Target, HicB-like antitoxin of toxin-antitoxin system domain-containing protein: MRFTAVITKEGKWYIAHCVELGVVSQGRTIEEAQANLKEAVELYIESFGREDLPESSCEVILYPFEVAI

Starting nanobody, numbered sequentially along the chain: QVQLVESGGGSVQAGGSLRLSCAASGQTSSIRYYGWFRQAPGKEREGVAALDARNGAAYYADSVKGRFTVSLDNAKNTVYLQMNSLKPEDTALYYCAARPSRRSGDDYSGKYDYWGQGTQVTVSA

Computed backbone of the complex, before any changes:
């Protein structure tokens, strides 16, 4: 099953968010953050089962927009 | 080698609250996730709450969201489950579980490795 990670850099940390499940993890490198997120997603699924997962892959769109501030 | 001991179960009327404790001992620094599970008679065991021991993020089954809160006291190596607004359908044997982080080169399933013996929660109408 495919999942989507959005990774942001916050200071010295990379914060990885699984868009489909709302699971988060972090690491000192992008590779570490991704690996830690993968493990967290696996454990989330083990904890709650596959019944709460989307049946089809979620369509994820990253849409930048501007506001006047 | 982690041992888990639950406590805090008991009987309560609907609408009441209970706080479960899970004391962890042994090599607790290796734990990546703590989980709370429950099993009612004649039903399959189900996940209730999960806690990421590295970052403190908590996740809940839909049936308990807004009513239950999981937390970790790192100094005491104790995981708590605060259960508010209890309902008769929350009646079950509650288990604490722990899963260590997989090491590089290990290819295990995501199953929880360590389990407590459980503590009974009974909610009367």
């Amino acid at each position: 099953m495919r999942f989507t990670a959005v990774i942001t850099k916050e200071g010295k940390w990379y914060i990885a968010h699984c868009v489909e499940l709302g699971v988060v993890s972090q690491g000192r490198t992008i590779e570490e953050a991704q690996a830690n997120l993968k493990e967290a997603v696996e454990l989330y699924i083990e904890s709650f089962g596959r019944e709460d997962l989307p049946e089809s892959s979620c369509e994820v769109i990253l849409y930048p927009f501007e506001v006047a501030i | 080698q982690v041992q888990l001991v639950e406590s805090g179960g008991g009987s309560v009327q609907a609408g009441g609250s209970l706080r479960l404790s899970c004391a962890a001992s042994g090599q607790t620094s290796s734990i990546r996730y703590y989980g709370w599970f429950r099993q009612a008679p004649g039903k399959e065991r189900e996940g209730v709450a999960a806690l990421d021991a590295r970052n403190g993020a908590a996740y809940y089954a839909d049936s308990v969201k807004g009513r239950f809160t999981v937390s970790l006291d790192n100094a005491k190596n104790t995981v708590y489950l605060q259960m508010n607004s209890l309902k008769p359908e929350d009646t079950a044997l509650y288990y604490c579980a722990a899963r260590p982080s997989r090491r590089s080169g290990d290819d295990y399933s995501g199953k929880y490795d360590y389990w407590g013996q459980g503590t009974q929660v009974t909610v009367s109408a």

Every structure here, and every gain, loss or tie, is a computed estimate rather than a measurement.

## Round 1: Y33D

Binder Y33, in CDR1, packs against the target's helical A40 and L43 and hydrogen-bonds to the A40 backbone. Y33D ranks far below the starting design, which remains the reference. No reliable pose emerges, probably because a short, charged side chain cannot cover this nonpolar patch.

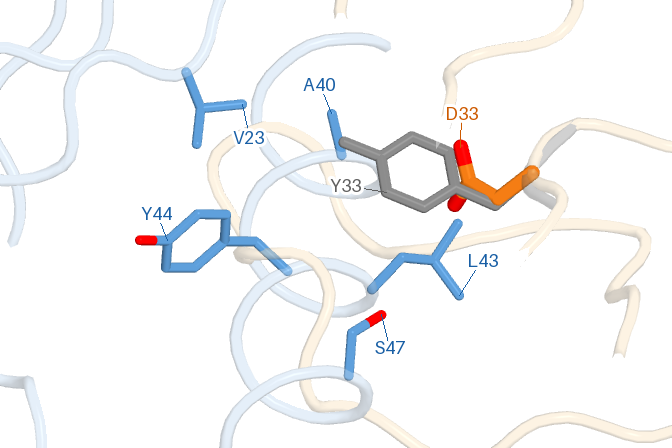
Y33D overlaid on the reference pose near target A40 and L43, with the old side chain gray, the new one orange and target residues blue. Throughout, dashed lines are the polar contacts of just the one model drawn; the text counts only contacts that most of the models share.

## Round 2: S101D and G110D

In CDR3, S101 hydrogen-bonds to target E39, while G110 grazes target E46. The double substitution underperforms badly in silico. Its placement is uncertain; repulsion from the target's glutamates is plausible, though neither aspartate can be blamed individually.

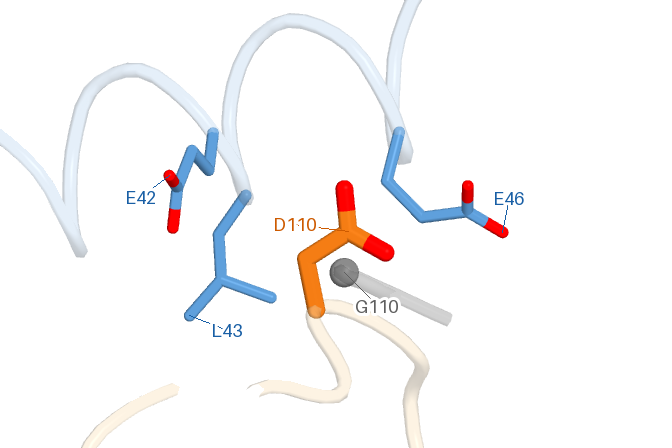
G110D beside target E42, L43 and E46.

## Round 3: D52T

The binder's D52, in CDR2, makes only glancing contact with target V24 and A40. D52T ranks lower, and the model cannot settle on a pose. Such faint contacts do not explain the loss.

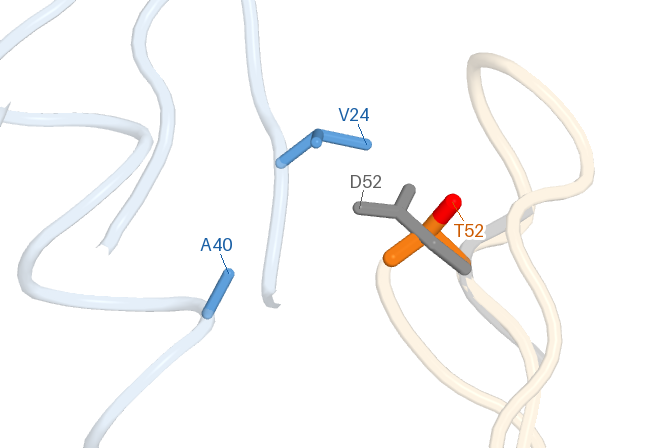
D52T overlaid on the reference pose near target V24 and A40.

## Round 4: R102N

CDR3 residue R102 hydrogen-bonds to target E39 through its backbone. R102N is predicted to be neutral and is not kept. Asparagine preserves the bond and also rests against E39, suggesting that the main chain matters more here than the charge.

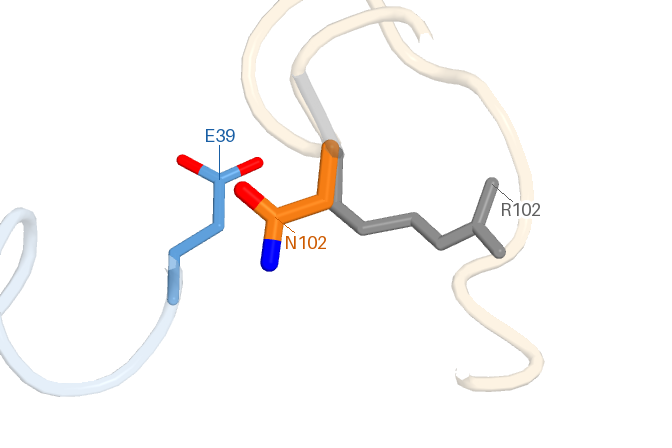
R102N beside target E39.

## Round 5: R99W

R99, also in CDR3, lies against target L43. R99W scores below the reference and yields no dependable pose. The rigid double ring may be too bulky for this spot.

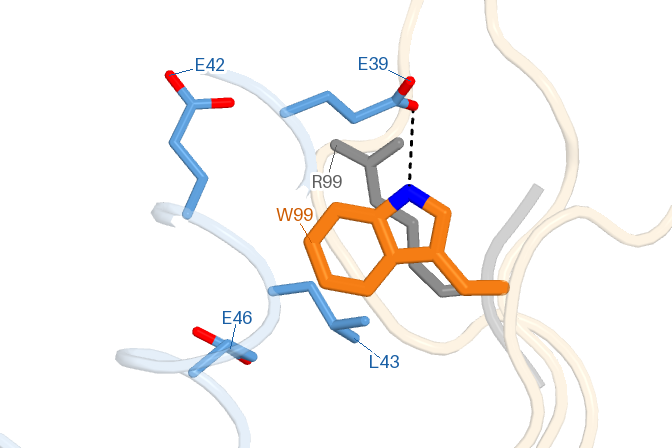
R99W among target E39, E42, L43 and E46.

## Round 6: Y112R

CDR3 residue Y112 rests on target E46 and S47 and hydrogen-bonds to S47. With Y112R, the nanobody is much less likely to bind, by the model. The pose is unresolved. Despite the nearby glutamate, a flexible cation seems a poor replacement for the ring.

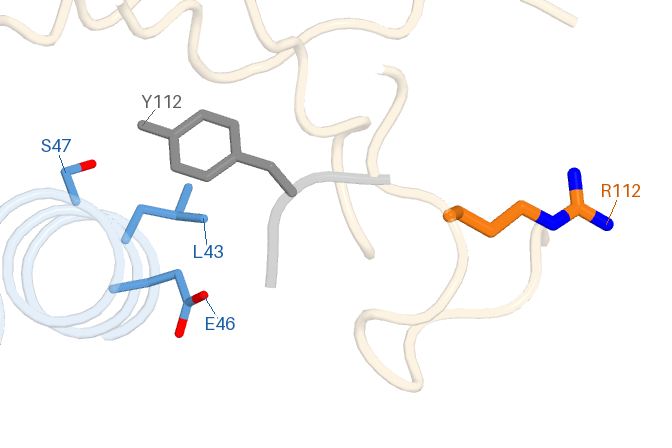
Y112R overlaid on the reference pose near target L43, E46 and S47.

## Round 7: Y33E

This substitution replaces the CDR1 tyrosine covering target A40 and L43. Y33E is predicted to be strongly deleterious, with no trustworthy pose. Glutamate reaches farther than aspartate but presumably brings the same problem, a charge against nonpolar surface.

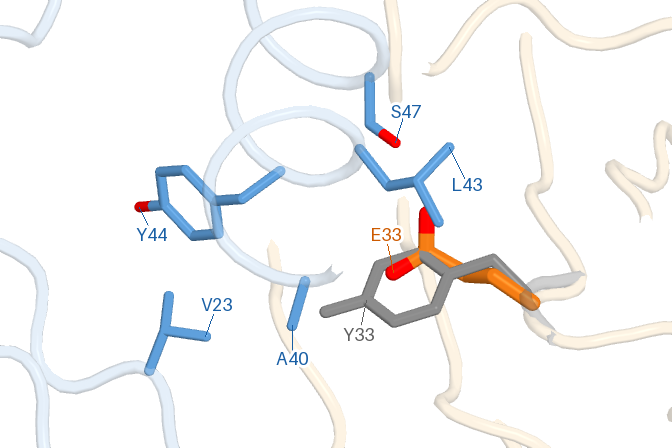
Y33E overlaid on the reference pose near target A40 and L43.

## Round 8: Y33A and Y112N

Binder Y33 contacts target A40 and L43, and binder Y112 contacts target E46 and S47. Replacing both ranks far lower. The model finds no convincing placement, likely because two rings are lost from the helix face, though their shares cannot be separated.

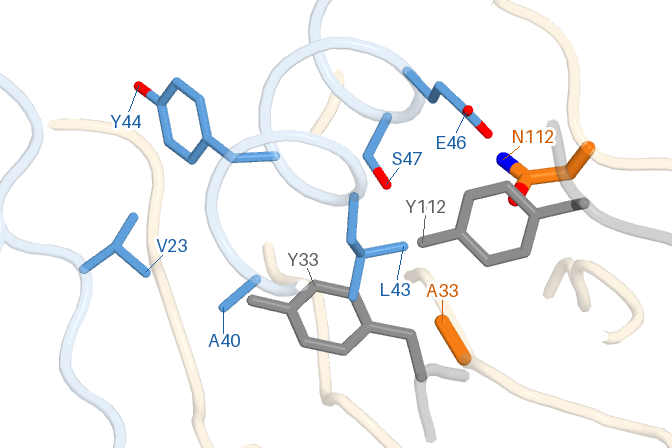
Y33A and Y112N near target A40, L43, E46 and S47.

## Round 9: Y112F

Y112F keeps the ring lying on target E46 and S47 but removes its hydroxyl. The variant scores far below the reference and has no reliable pose. A ring alone appears insufficient, which points to the hydrogen bond with S47.

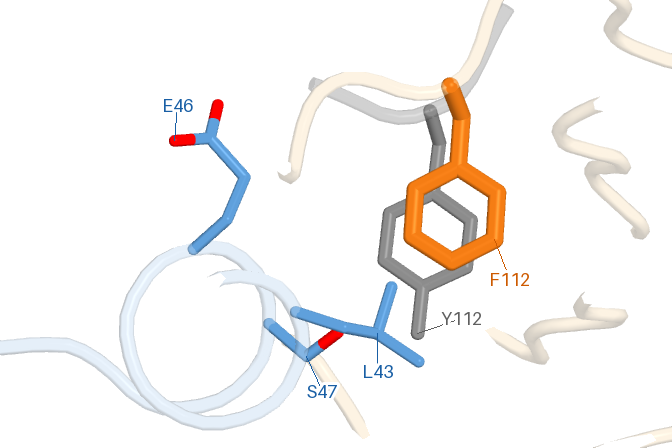
Y112F near target L43, E46 and S47.

## Round 10: A50I

A50, in CDR2, touches target F48. A50I outperforms the starting design in silico and becomes the reference. Isoleucine reaches target L43, Y44 and S47 as well as F48, probably filling hydrophobic space that alanine left empty. Binder Y33 gains contact with target E39, and binder Y112 with L43. Meanwhile, CDR1 residue R32 loses its hydrogen bonds to target S25 and N36 and its salt bridge to E39.

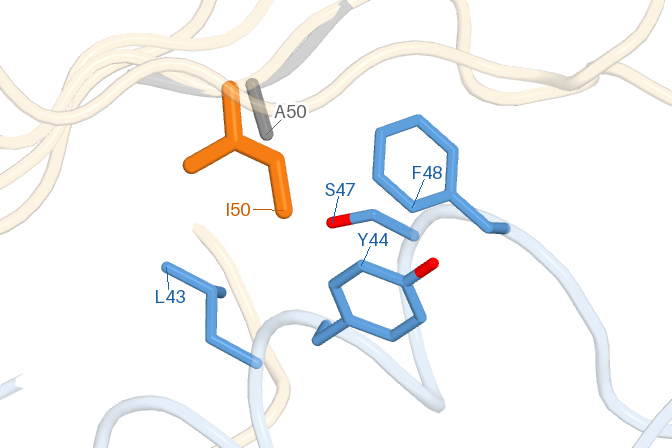
A50I against target L43, Y44, S47 and F48.

## Round 11: R99F and Y112W

In the current reference, R99 forms a salt bridge with target E39, Y112 hydrogen-bonds to target S47, and both touch target L43. The pair ranks higher and is carried forward.

F99 packs against E39 and L43, while W112 retains the L43 contact and S47 bond. Unlike phenylalanine, tryptophan has a ring NH to donate, which may explain why it is accepted at 112. Binder R32 regains the E39 salt bridge and bonds to target N36; binder I50 loses L43 and Y44, and S101 its bond to E39. Neither substitution can be credited alone.

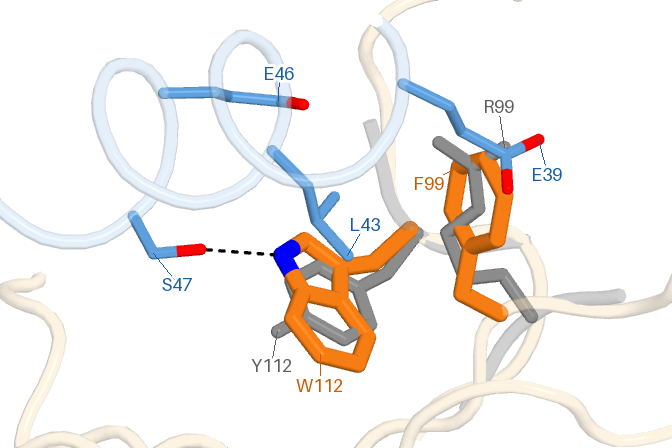
R99F and Y112W with target E39, L43, E46 and S47.

## Round 12: Y59F and F99Y

Y59, in CDR2, sits against target V23, Y44 and F48 and hydrogen-bonds to the backbone of strand residue V24. Binder F99 covers target E39 and L43. Together the substitutions are predicted to be highly deleterious. No firm pose results; losing the hydroxyl that reaches V24 is a plausible cause, but this round cannot separate the two changes.

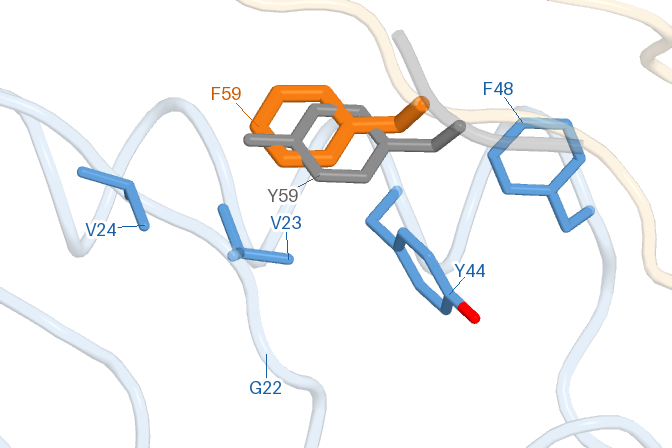
Y59F near target V23, V24, Y44 and F48.

## Round 13: I50V and Y108W

Binder I50 now contacts target S47 and F48, and CDR3 residue Y108 leans on target E42. The pair scores level with the reference and is not adopted. Valine keeps only F48, and tryptophan merely brushes target E39 and E42. The trimmed contacts may be dispensable, or the two effects may cancel.

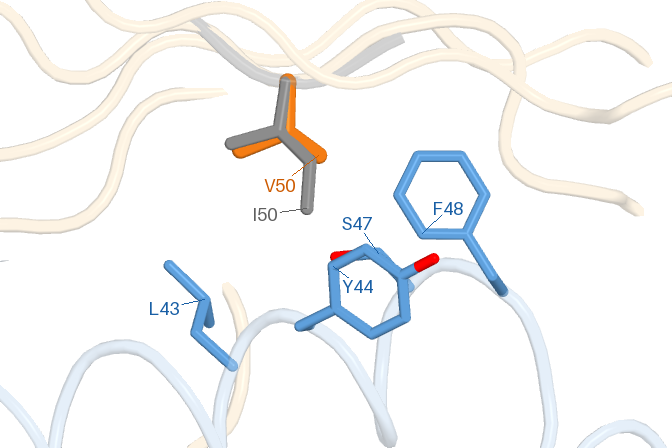
I50V near target L43, Y44, S47 and F48.

## Round 14: G110V

Binder G110 has no side chain and scarcely meets target E46. G110V is more likely to bind, by the model, and becomes the reference. Valine packs against target E42 and L43, probably extending the nonpolar cover on the helix without adding charge beside its glutamates.

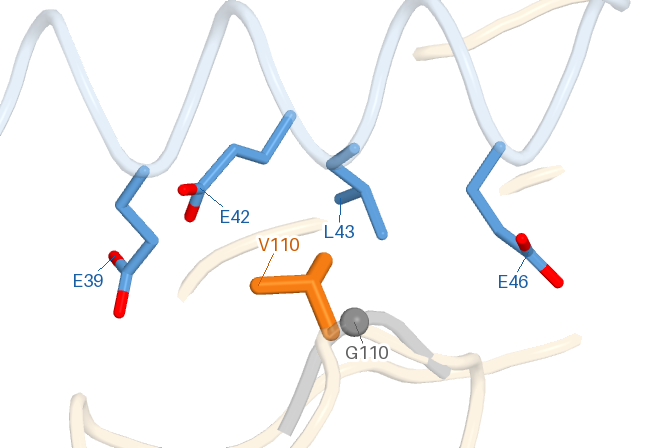
G110V among target E39, E42, L43 and E46.

## Round 15: F99Y

Binder F99, resting on target E39 and L43, gains a hydroxyl. The substitution is predicted to be neutral, so phenylalanine stays. Tyrosine keeps both contacts and hydrogen-bonds to E39, a gain perhaps offset by the cost of shedding water. This tolerance makes Y59F the likelier cause of the round 12 loss.

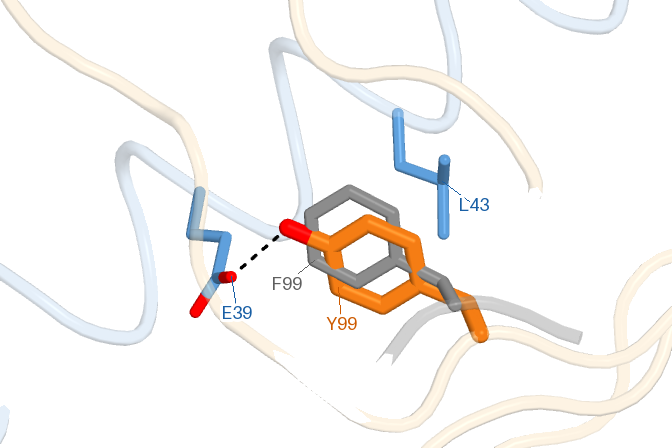
F99Y beside target E39 and L43.

## Round 16: Y33F

Binder Y33 still packs against target A40 and L43, but its original backbone bond is absent in this reference. Y33F scores above the reference and replaces it. Phenylalanine keeps both contacts, so the benefit may come from removing an unpartnered hydroxyl from a nonpolar site. Neighboring R32 recovers its bond to target S25, rests on target N36 and now bonds to that residue's backbone. Binder I50 loses contact with target S47.

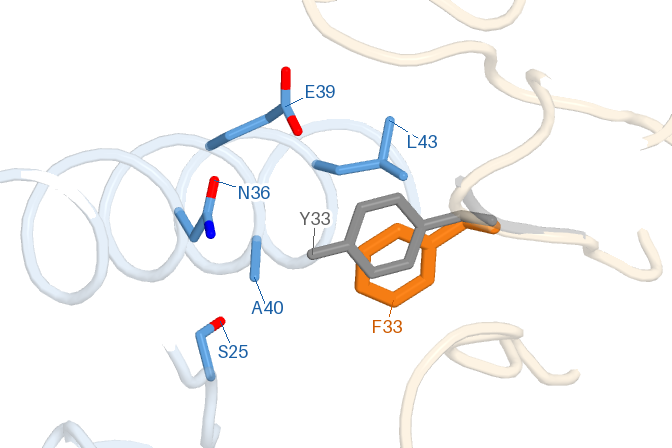
Y33F with target S25, N36, E39, A40 and L43.

## Round 17: D52S

The binder's D52 just skims target V24. D52S underperforms by a wide margin in silico and is dropped. Serine makes no stable target contact, and binder R32 loses its hold on target S25 and N36 while gaining packing against E39. Since threonine also ranks lower here, the aspartate may act indirectly, perhaps by positioning R32.

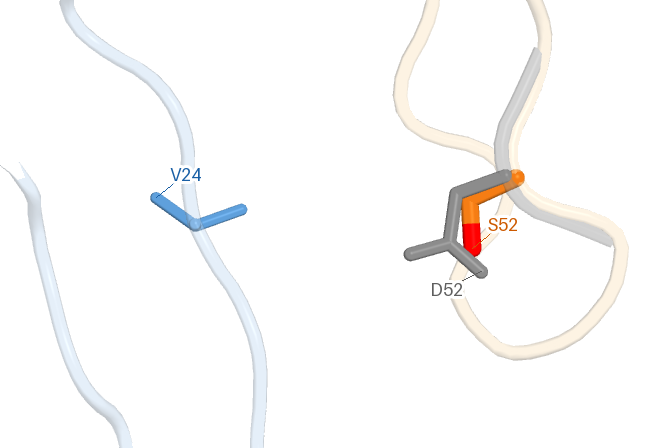
D52S near target V24.

## The best design

The round 16 design carries Y33F, A50I, R99F, G110V and Y112W. It ranks far above the start, with a confidently predicted interface.

Final sequence: QVQLVESGGGSVQAGGSLRLSCAASGQTSSIRFYGWFRQAPGKEREGVAILDARNGAAYYADSVKGRFTVSLDNAKNTVYLQMNSLKPEDTALYYCAAFPSRRSGDDYSVKWDYWGQGTQVTVSA

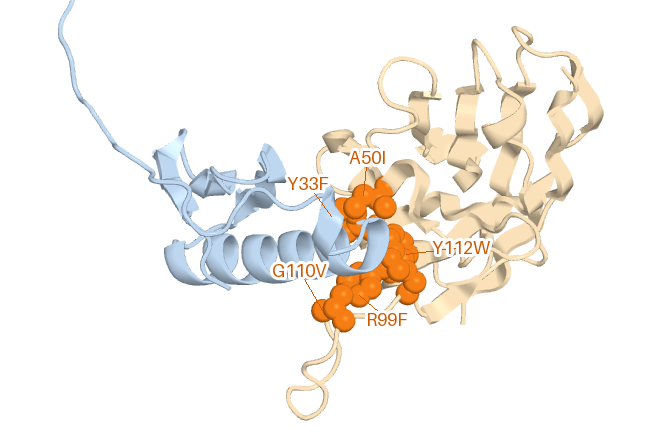
The final complex, with the target pale blue, the binder pale orange and side chains that differ from the start as orange spheres.

## What the target wants

The predictions favor nonpolar cover around target L43: phenylalanine at binder position 33, valine at 110 and a single aromatic ring at 99, where phenylalanine and tyrosine are about equal. Position 50 prefers a branched hydrophobic residue to alanine, facing target Y44 and F48.

Polar anchors surround this core. Position 112 appears to need both a ring and a hydrogen bond to target S47, as tyrosine or tryptophan provides. Binder Y59 probably needs its hydroxyl for the V24 backbone, and binder R32 links target S25, N36 and E39. Position 102, which bonds through its backbone, accepts either arginine or asparagine.

The predictions disfavor acids at binder position 33, paired aspartates at 101 and 110, tryptophan at 99, and arginine or phenylalanine at 112. They also favor keeping the binder's D52, even though it hardly contacts the target.